Interviewer: The target is a type 11 methyltransferase from Burkholderia, and the binder is a nanobody.

Target sequence: METKGGAWPEDFQFRINPDTEIHEWIAELLNGIRNPKILDVGAGPMTVLGKKMNGIPLNITAVDALGDLYSRLNFPAGLPLIKTRQCESECLTSMFPENTFDLTYAKNTLDHSYNPVEAFLQMIAVTKPGGYIATEHAANEALAENWEGFHQWNFHVEGREFKISNRNETFSIHREIEGLAMIETLSPDHAAFIGCVMRKL

Starting nanobody: EVQLVESGGGLVQAGGSLGLSCSASGLIFSTYDMGWYRQAPGKQREFVARITTSGLALYADTVKGRFTISRDNAKNTVYLQMNSLKPEDTAVYYCSSRKSDDPDYWGQGTLVTVSS

Predicted structure:
Amino acid sequence: METKGGAWPEDFQFRINPDTEIHEWIAELLNGIRNPKILDVGAGPMTVLGKKMNGIPLNITAVDALGDLYSRLNFPAGLPLIKTRQCESECLTSMFPENTFDLTYAKNTLDHSYNPVEAFLQMIAVTKPGGYIATEHAANEALAENWEGFHQWNFHVEGREFKISNRNETFSIHREIEGLAMIETLSPDHAAFIGCVMRKL
Amino acid sequence: EVQLVESGGGLVQAGGSLGLSCSASGLIFSTYDMGWYRQAPGKQREFVARITTSGLALYADTVKGRFTISRDNAKNTVYLQMNSLKPEDTAVYYCSSRKSDDPDYWGQGTLVTVSS
Repeated sequence: METKGGAWPEDFQFRINPDTEIHEWIAELLNGIRNPKILDVGAGPMTVLGKKMNGIPLNITAVDALGDLYSRLNFPAGLPLIKTRQCESECLTSMFPENTFDLTYAKNTLDHSYNPVEAFLQMIAVTKPGGYIATEHAANEALAENWEGFHQWNFHVEGREFKISNRNETFSIHREIEGLAMIETLSPDHAAFIGCVMRKL
Repeated sequence: EVQLVESGGGLVQAGGSLGLSCSASGLIFSTYDMGWYRQAPGKQREFVARITTSGLALYADTVKGRFTISRDNAKNTVYLQMNSLKPEDTAVYYCSSRKSDDPDYWGQGTLVTVSS
């Protein structure tokens, strides 16, 4: 439970640095937006996102299903820089108005949710029209873990279509977001790590 | 056999309101996302609104703020309340249902005509 003096994430120094620049590919999604609002979904105890863009601090909100648990961790003084609030990825609209964020972001979290399709739709709902939804996930994580855990999903790209599946069902993300968002960038079929950038219509 | 039956279409003046409903049978309604699409003459069918099994409502940008989708699982019915109607809302409105990769089910449609 406690991580102080134990196994902090290997990128711990990156996450605690208030001067870390956001990755350029994310910065490009925010280009021209004054004071962009960013939501990190499934952020864990400390957001992985860089804290600045071109030297200017970013307005980042972080949520995670275990946010209340994380508030009890023994953090070093002054940390975390951004407190993770409790909110499940399937329930973002219970905490945030629709059309609130210029960017919603999730890394390695939606494939562990109870309902990743709902989570994608929730991220789209709280994103502004013309704003972006960006996700990054390891491919076929449930198969790699031999279906351990209760709510694991495989994310994969097949025939240039973003798909998610459990043991019983397969969903096409392209189909699920029709009329709501367009995928602008997607990793190729053989990628071990799936990046997806959607623009909300 | 799954059946989706729309009702409530008709003629309405611009600025007016109209409520559509869609009754579903032959499926476990609470397990399906429900939606509305529309098709104007000579145009492709376009998304209007969707309501998920959890009650999350999502809208096409062209109707947001004017249309409201809702569902009543006890009545196996999805609704579309259309306010501030414009002539460009004139179309045949179709109810749809979606679950996983299964083929979508579609109703036969109900015509909405908005006069200027």

Where is the site?

Designer: It spans a helix carrying target Glu118 and Leu121 and a stretch from Glu169 to Leu180. Every structure and binding change here comes from a computational model's assessment of each variant, not from measurement. Numbering is sequential along each chain, not by an antibody scheme.

Interviewer: In the binder's CDR2 loop, Leu58 rests against target Leu121, Ala125 and Leu180. What does L58F do?

Designer: Computed binding goes down sharply. The nanobody has no reliable placement, so I can only infer that the ring is too bulky for this hydrophobic patch.

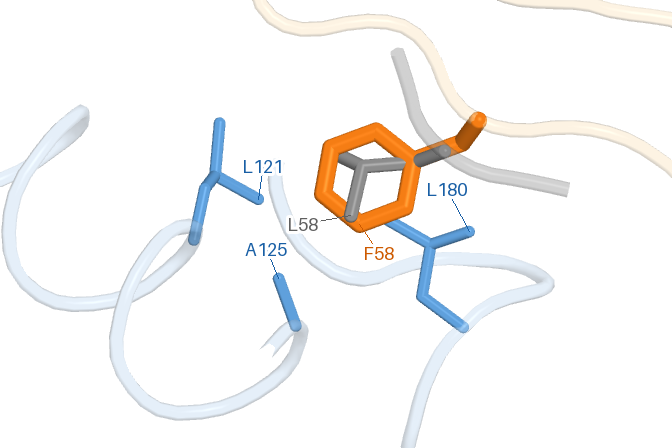
L58F near target Leu121, Ala125 and Leu180, with the old side chain gray, the new one orange and target residues blue. Only one of the repeated predictions is pictured each time, with dashes for its possible hydrogen bonds; the description keeps to bonds found in a majority of the models.

Interviewer: Arg98 in CDR3 lies against target Arg175, despite their like charges, and hydrogen-bonds to its backbone. What about R98E?

Designer: It is predicted to be very harmful, and the docking becomes uncertain. Glutamate might suit Arg175, but nearby target Glu176 and Glu178 may repel it.

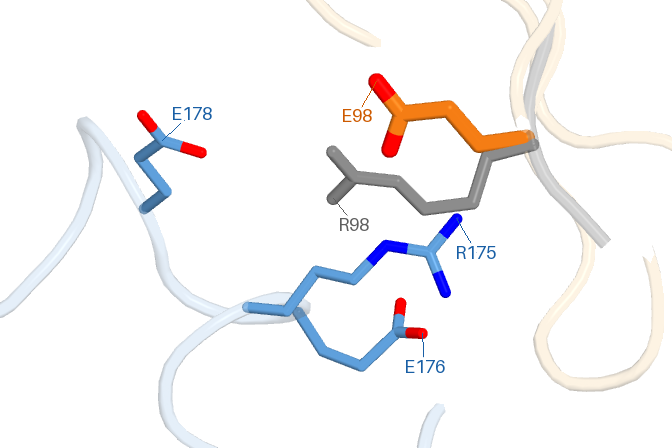
R98E, overlaid on the earlier design's pose, with target Arg175, Glu176 and Glu178.

Interviewer: Leu56 in CDR2 touches target Glu118, Leu121 and Gln122. How does L56F fare?

Designer: This design is a better predicted binder and becomes the current lead. Phe56 keeps those neighbours and reaches target Thr93, while binder Arg50 settles against target Glu176. The broader ring probably covers the helix more fully.

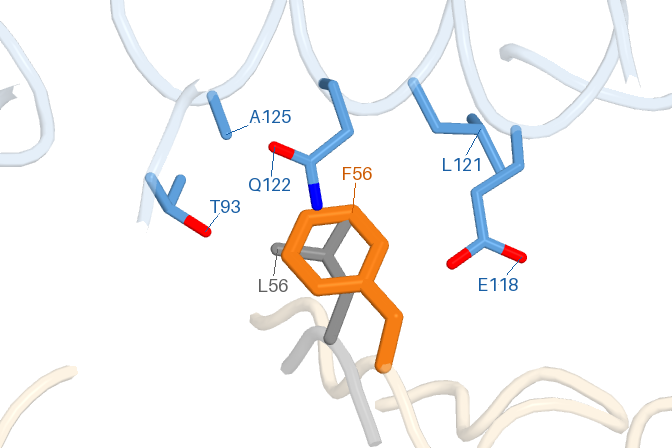
L56F with target Thr93, Glu118, Leu121 and Gln122.

Interviewer: Ser54 in CDR2 hydrogen-bonds to target Glu118. What happens with S54A?

Designer: It is predicted to weaken binding. Alanine only grazes Glu118, and the missing hydroxyl is the likely cost.

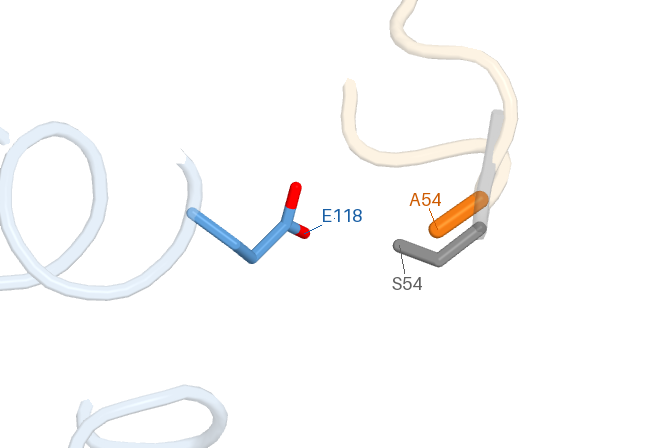
S54A beside target Glu118.

Interviewer: Asp102 in CDR3 hydrogen-bonds through its backbone to target Arg175. And D102E?

Designer: The mutation is predicted to be neutral and is not kept. The bond persists, presumably because it does not depend on side-chain length.

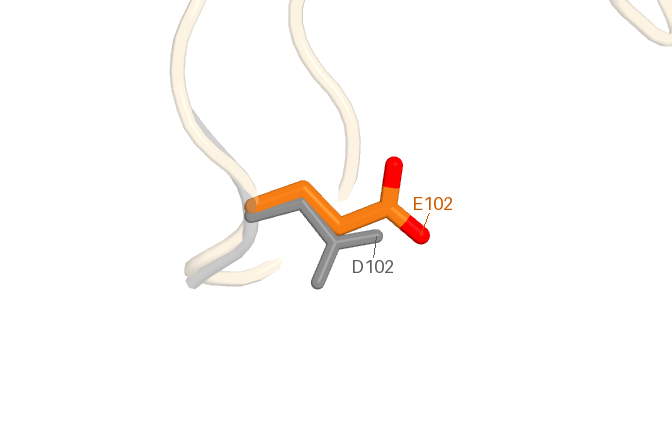
D102E in close-up.

Interviewer: Its neighbour Asp101 lies against target Thr170, pairs backbones with it, and meets target Arg175 through a backbone hydrogen bond and a salt bridge. What does D101I do?

Designer: It is predicted to be harmless, and the current lead stands. The salt bridge goes, as does binder Ser100's backbone bond to Arg175. Isoleucine keeps its own backbone bonds and adds packing against target Ser172, which may compensate.

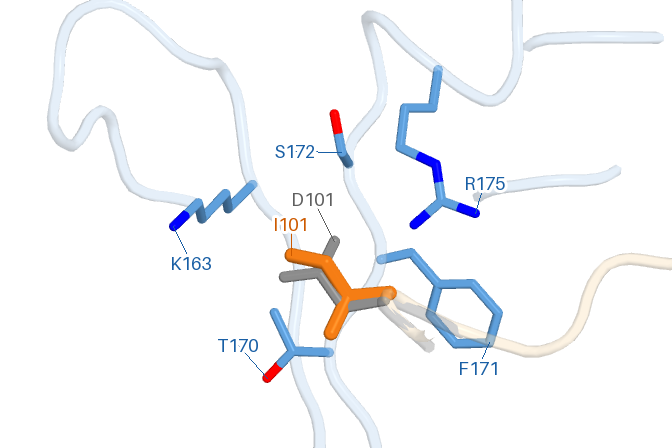
D101I with target Thr170, Ser172 and Arg175.

Interviewer: Thr52 in CDR2 hydrogen-bonds to target Glu118. What about T52H?

Designer: That design is a far poorer predicted binder. No dependable arrangement emerges, so contacts cannot explain it. Perhaps a rigid ring so close to the backbone fits badly.

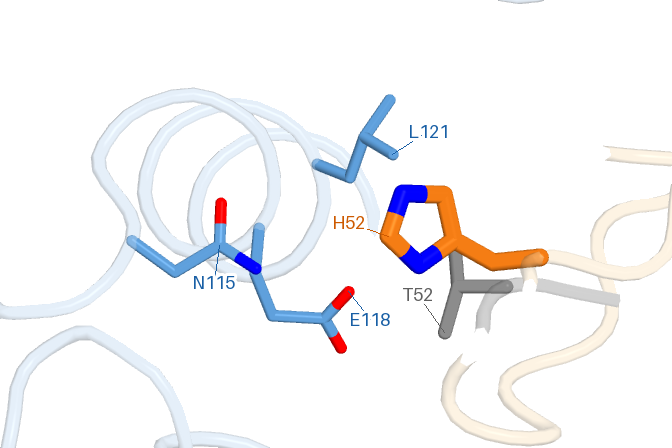
T52H near target Asn115, Glu118 and Leu121.

Interviewer: Back at binder Asp101, with its bonds to target Thr170 and Arg175, how does D101K fare?

Designer: It is predicted to be strongly deleterious. Lysine hardly reaches either residue, and binder Thr52 loses its bond to target Glu118, although binder Ser100 gains one to Thr170's backbone. Since isoleucine is tolerated, repulsion from target Arg175 and Lys163 is a likelier cause than the lost salt bridge alone.

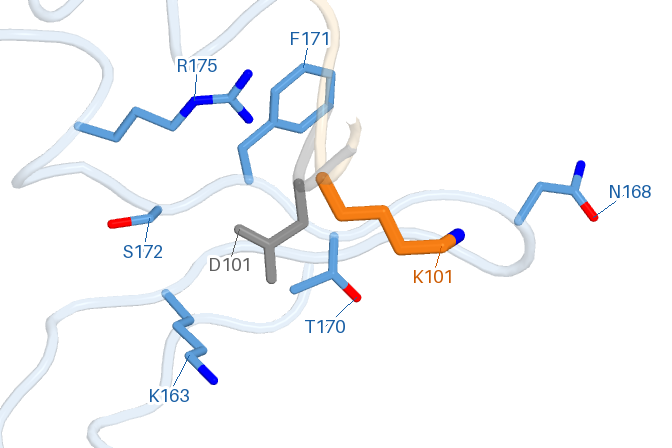
D101K with target Lys163, Thr170 and Arg175.

Interviewer: And D102W, where the binder's backbone bonds to target Arg175?

Designer: Computed binding goes down. That bond survives, but binder Asp101 loses its own backbone bond to Arg175. Unlike glutamate, the bulky, uncharged ring may disturb the loop.

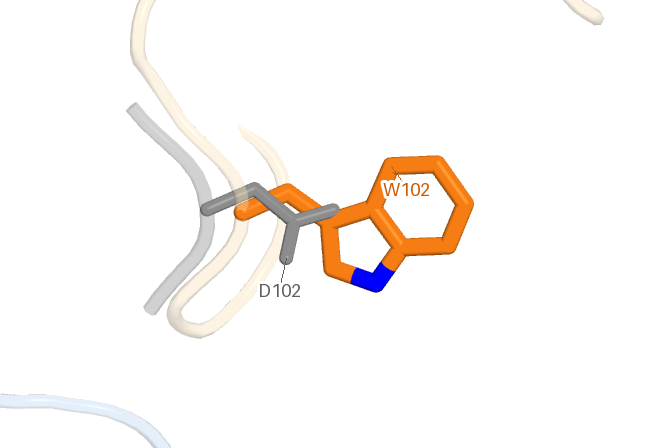
D102W in close-up.

Interviewer: What does S54G do to the binder serine that bonds to target Glu118?

Designer: It is predicted to be harmful. Glycine makes no lasting target contact. Together with the alanine result, this points to the hydroxyl as what matters.

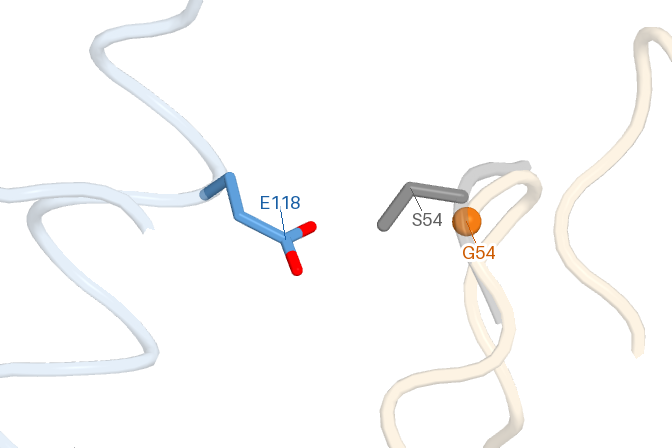
S54G beside target Glu118.

Interviewer: T52R replaces the binder threonine that also bonds to Glu118. What follows?

Designer: Computed binding goes up, and the current lead now carries L56F and T52R. Arg52 forms salt bridges with target Glu118 and Glu176 and lies along Val117 and Leu121, though binder Phe56 leaves target Thr93. A long, flexible cation can apparently link the two acids in a way histidine cannot.

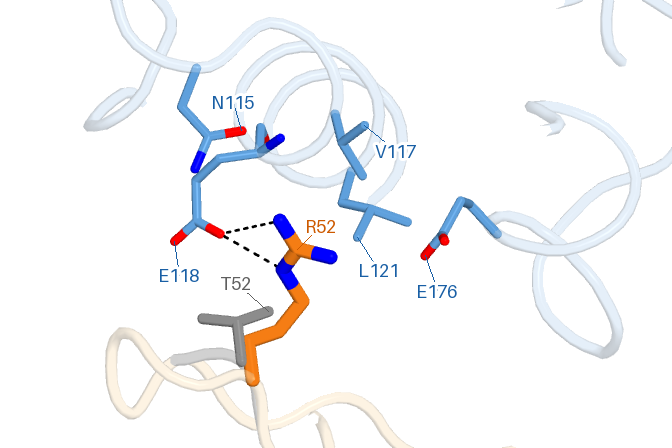
T52R with target Val117, Glu118, Leu121 and Glu176.

Interviewer: Binder Leu58 now sits against target Leu121 and Leu180. What about L58G?

Designer: It is predicted to weaken binding greatly. Glycine only brushes Leu180. Binder Arg50 loses its packing and salt bridge with target Glu176, and binder Arg52 leaves target Val117, although binder Tyr37 picks up target Glu178. With phenylalanine also disfavoured, the patch seems to need leucine's size.

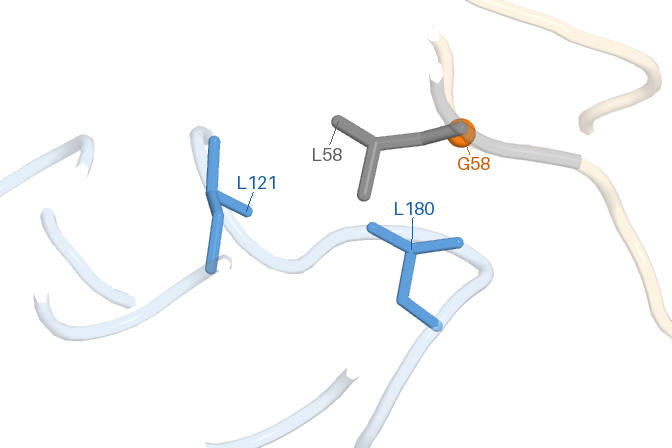
L58G with target Leu121 and Leu180.

Interviewer: Arg50 in CDR2 holds target Glu176 by packing, a salt bridge and a hydrogen bond to its backbone. How does R50Q do?

Designer: It gives a poorer predicted binder. Glutamine gives up those contacts and merely skims target Leu121, probably lacking both the reach and the charge.

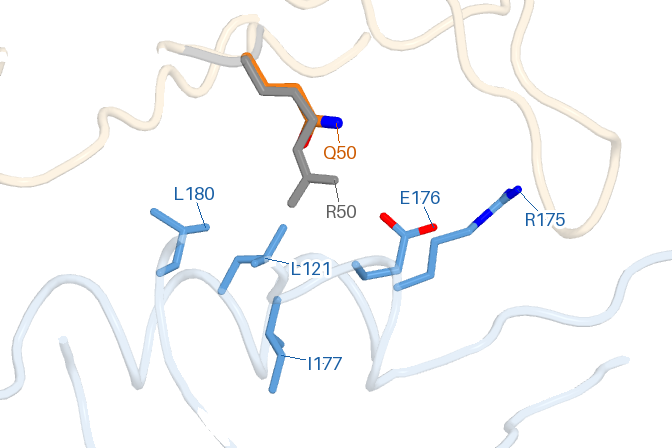
R50Q near target Leu121 and Glu176.

Interviewer: What does D102E do on the current lead, where Asp102's backbone still bonds to target Arg175?

Designer: Computed binding is again about unchanged, and aspartate stays. The backbone bond remains, so either acid appears to serve.

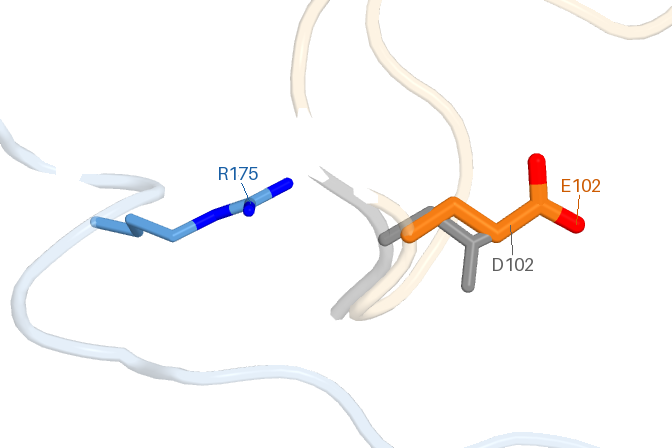
D102E beside target Arg175.

Interviewer: Asp33 in CDR1 sits near target Glu176, a like charge. What about D33N?

Designer: The mutation is predicted to be deleterious. Asparagine has no stable target contact, and binder Arg50 loses its packing and salt bridge with Glu176, though binder Arg52 gains packing against target Glu118. The aspartate may hold Arg50 in position, outweighing any repulsion.

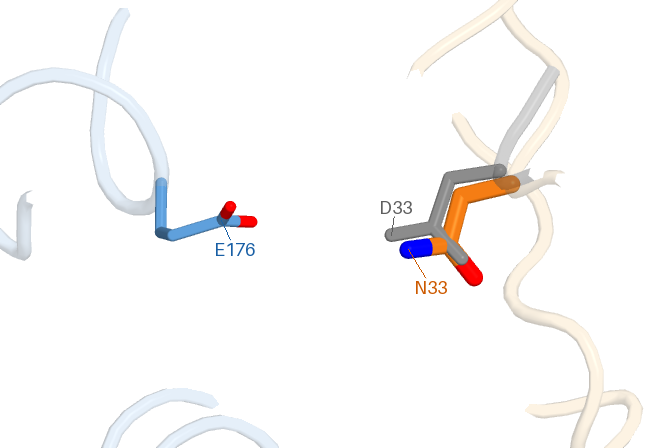
D33N beside target Glu176.

Interviewer: Ser100 in CDR3 nestles against target Glu169 and Phe171. What does S100K do?

Designer: Computed binding drops steeply. Lysine keeps both contacts and even adds a backbone bond to target Arg175, so the contacts do not explain the result.

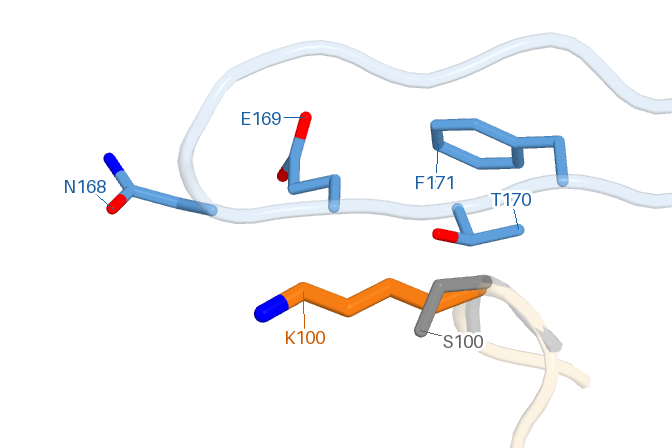
S100K with target Glu169, Thr170 and Phe171.

Interviewer: And S100V, at the same serine beside target Glu169 and Phe171?

Designer: It too is predicted to be very harmful. Valine touches both, but binder Asp101 loses its backbone pairing with target Thr170, and binder Arg50 and Arg52 lose some packing. Both replacements are larger than serine, so space may be tight.

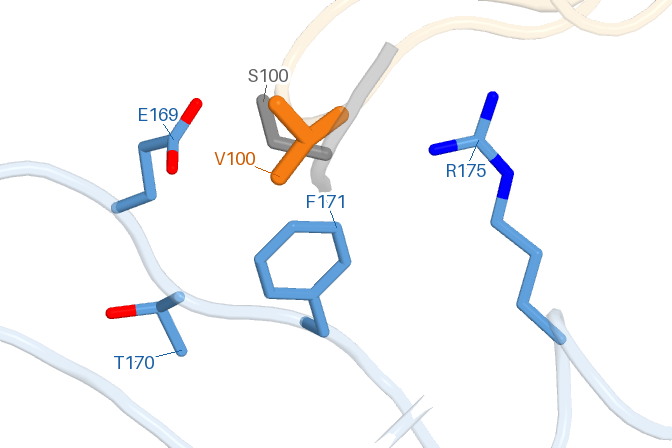
S100V with target Glu169, Thr170, Phe171 and Arg175.

Interviewer: Binder Phe56 covers target Glu118, Leu121 and Gln122. How does F56N fare?

Designer: The design is a much poorer predicted binder. Asparagine trades that packing for a hydrogen bond to Glu118, while binder Ser54 loses its own. Binder Arg50 and Arg52 shed some packing, though Tyr37 gains a bond to target Glu178. This surface seems to prefer broad hydrophobic cover.

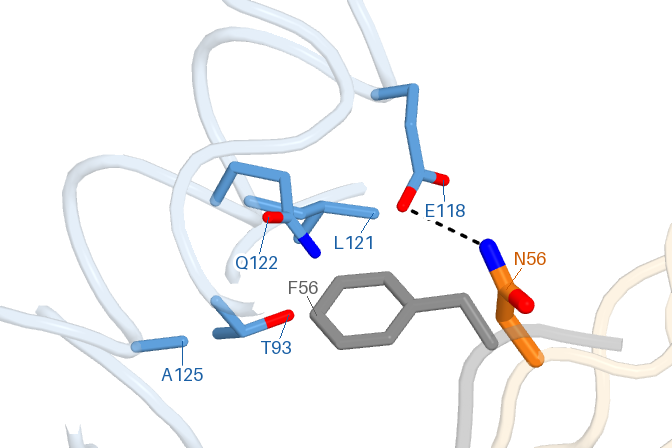
F56N with target Glu118, Leu121 and Gln122.

Interviewer: Which design is best overall?

Designer: The one carrying T52R and L56F. It is a far better predicted binder than the start, with a confidently modelled interface.

Its sequence: EVQLVESGGGLVQAGGSLGLSCSASGLIFSTYDMGWYRQAPGKQREFVARIRTSGFALYADTVKGRFTISRDNAKNTVYLQMNSLKPEDTAVYYCSSRKSDDPDYWGQGTLVTVSS

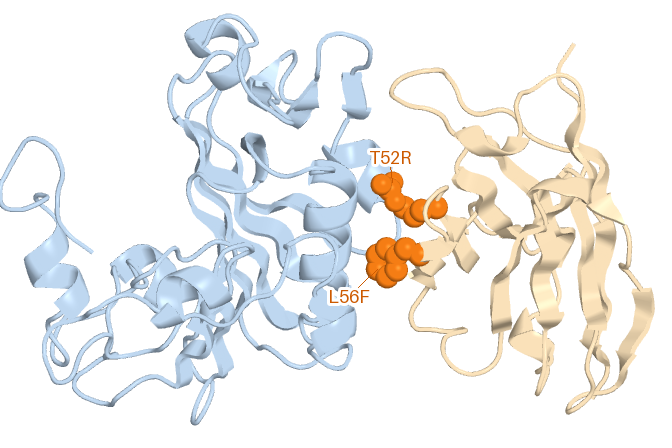
The whole final complex, target pale blue and binder pale orange, with Arg52 and Phe56 as orange spheres.

Interviewer: So what does this target want from a binder?

Designer: In CDR2, the predictions favor arginine at 50 for target Glu176, arginine at 52 to bridge Glu176 and Glu118, and serine at 54 to bond to Glu118. Beside these they favor hydrophobic cover for target Leu121, with phenylalanine at 56 and leucine at 58. In CDR1, Asp33 is worth keeping, probably as support for Arg50.

In CDR3, they favor arginine at 98, a small serine at 100, and a backbone at 101 and 102 that can bond to target Thr170 and Arg175. Isoleucine at 101 or glutamate at 102 is tolerated.

They argue against reversing the charge at 98 or 101, enlarging 100, markedly resizing 58, removing the hydroxyl at 54, or placing histidine at 52, a small polar residue at 56 or tryptophan at 102. A like charge across the interface, as at 33 and 98, is not by itself a reason to mutate.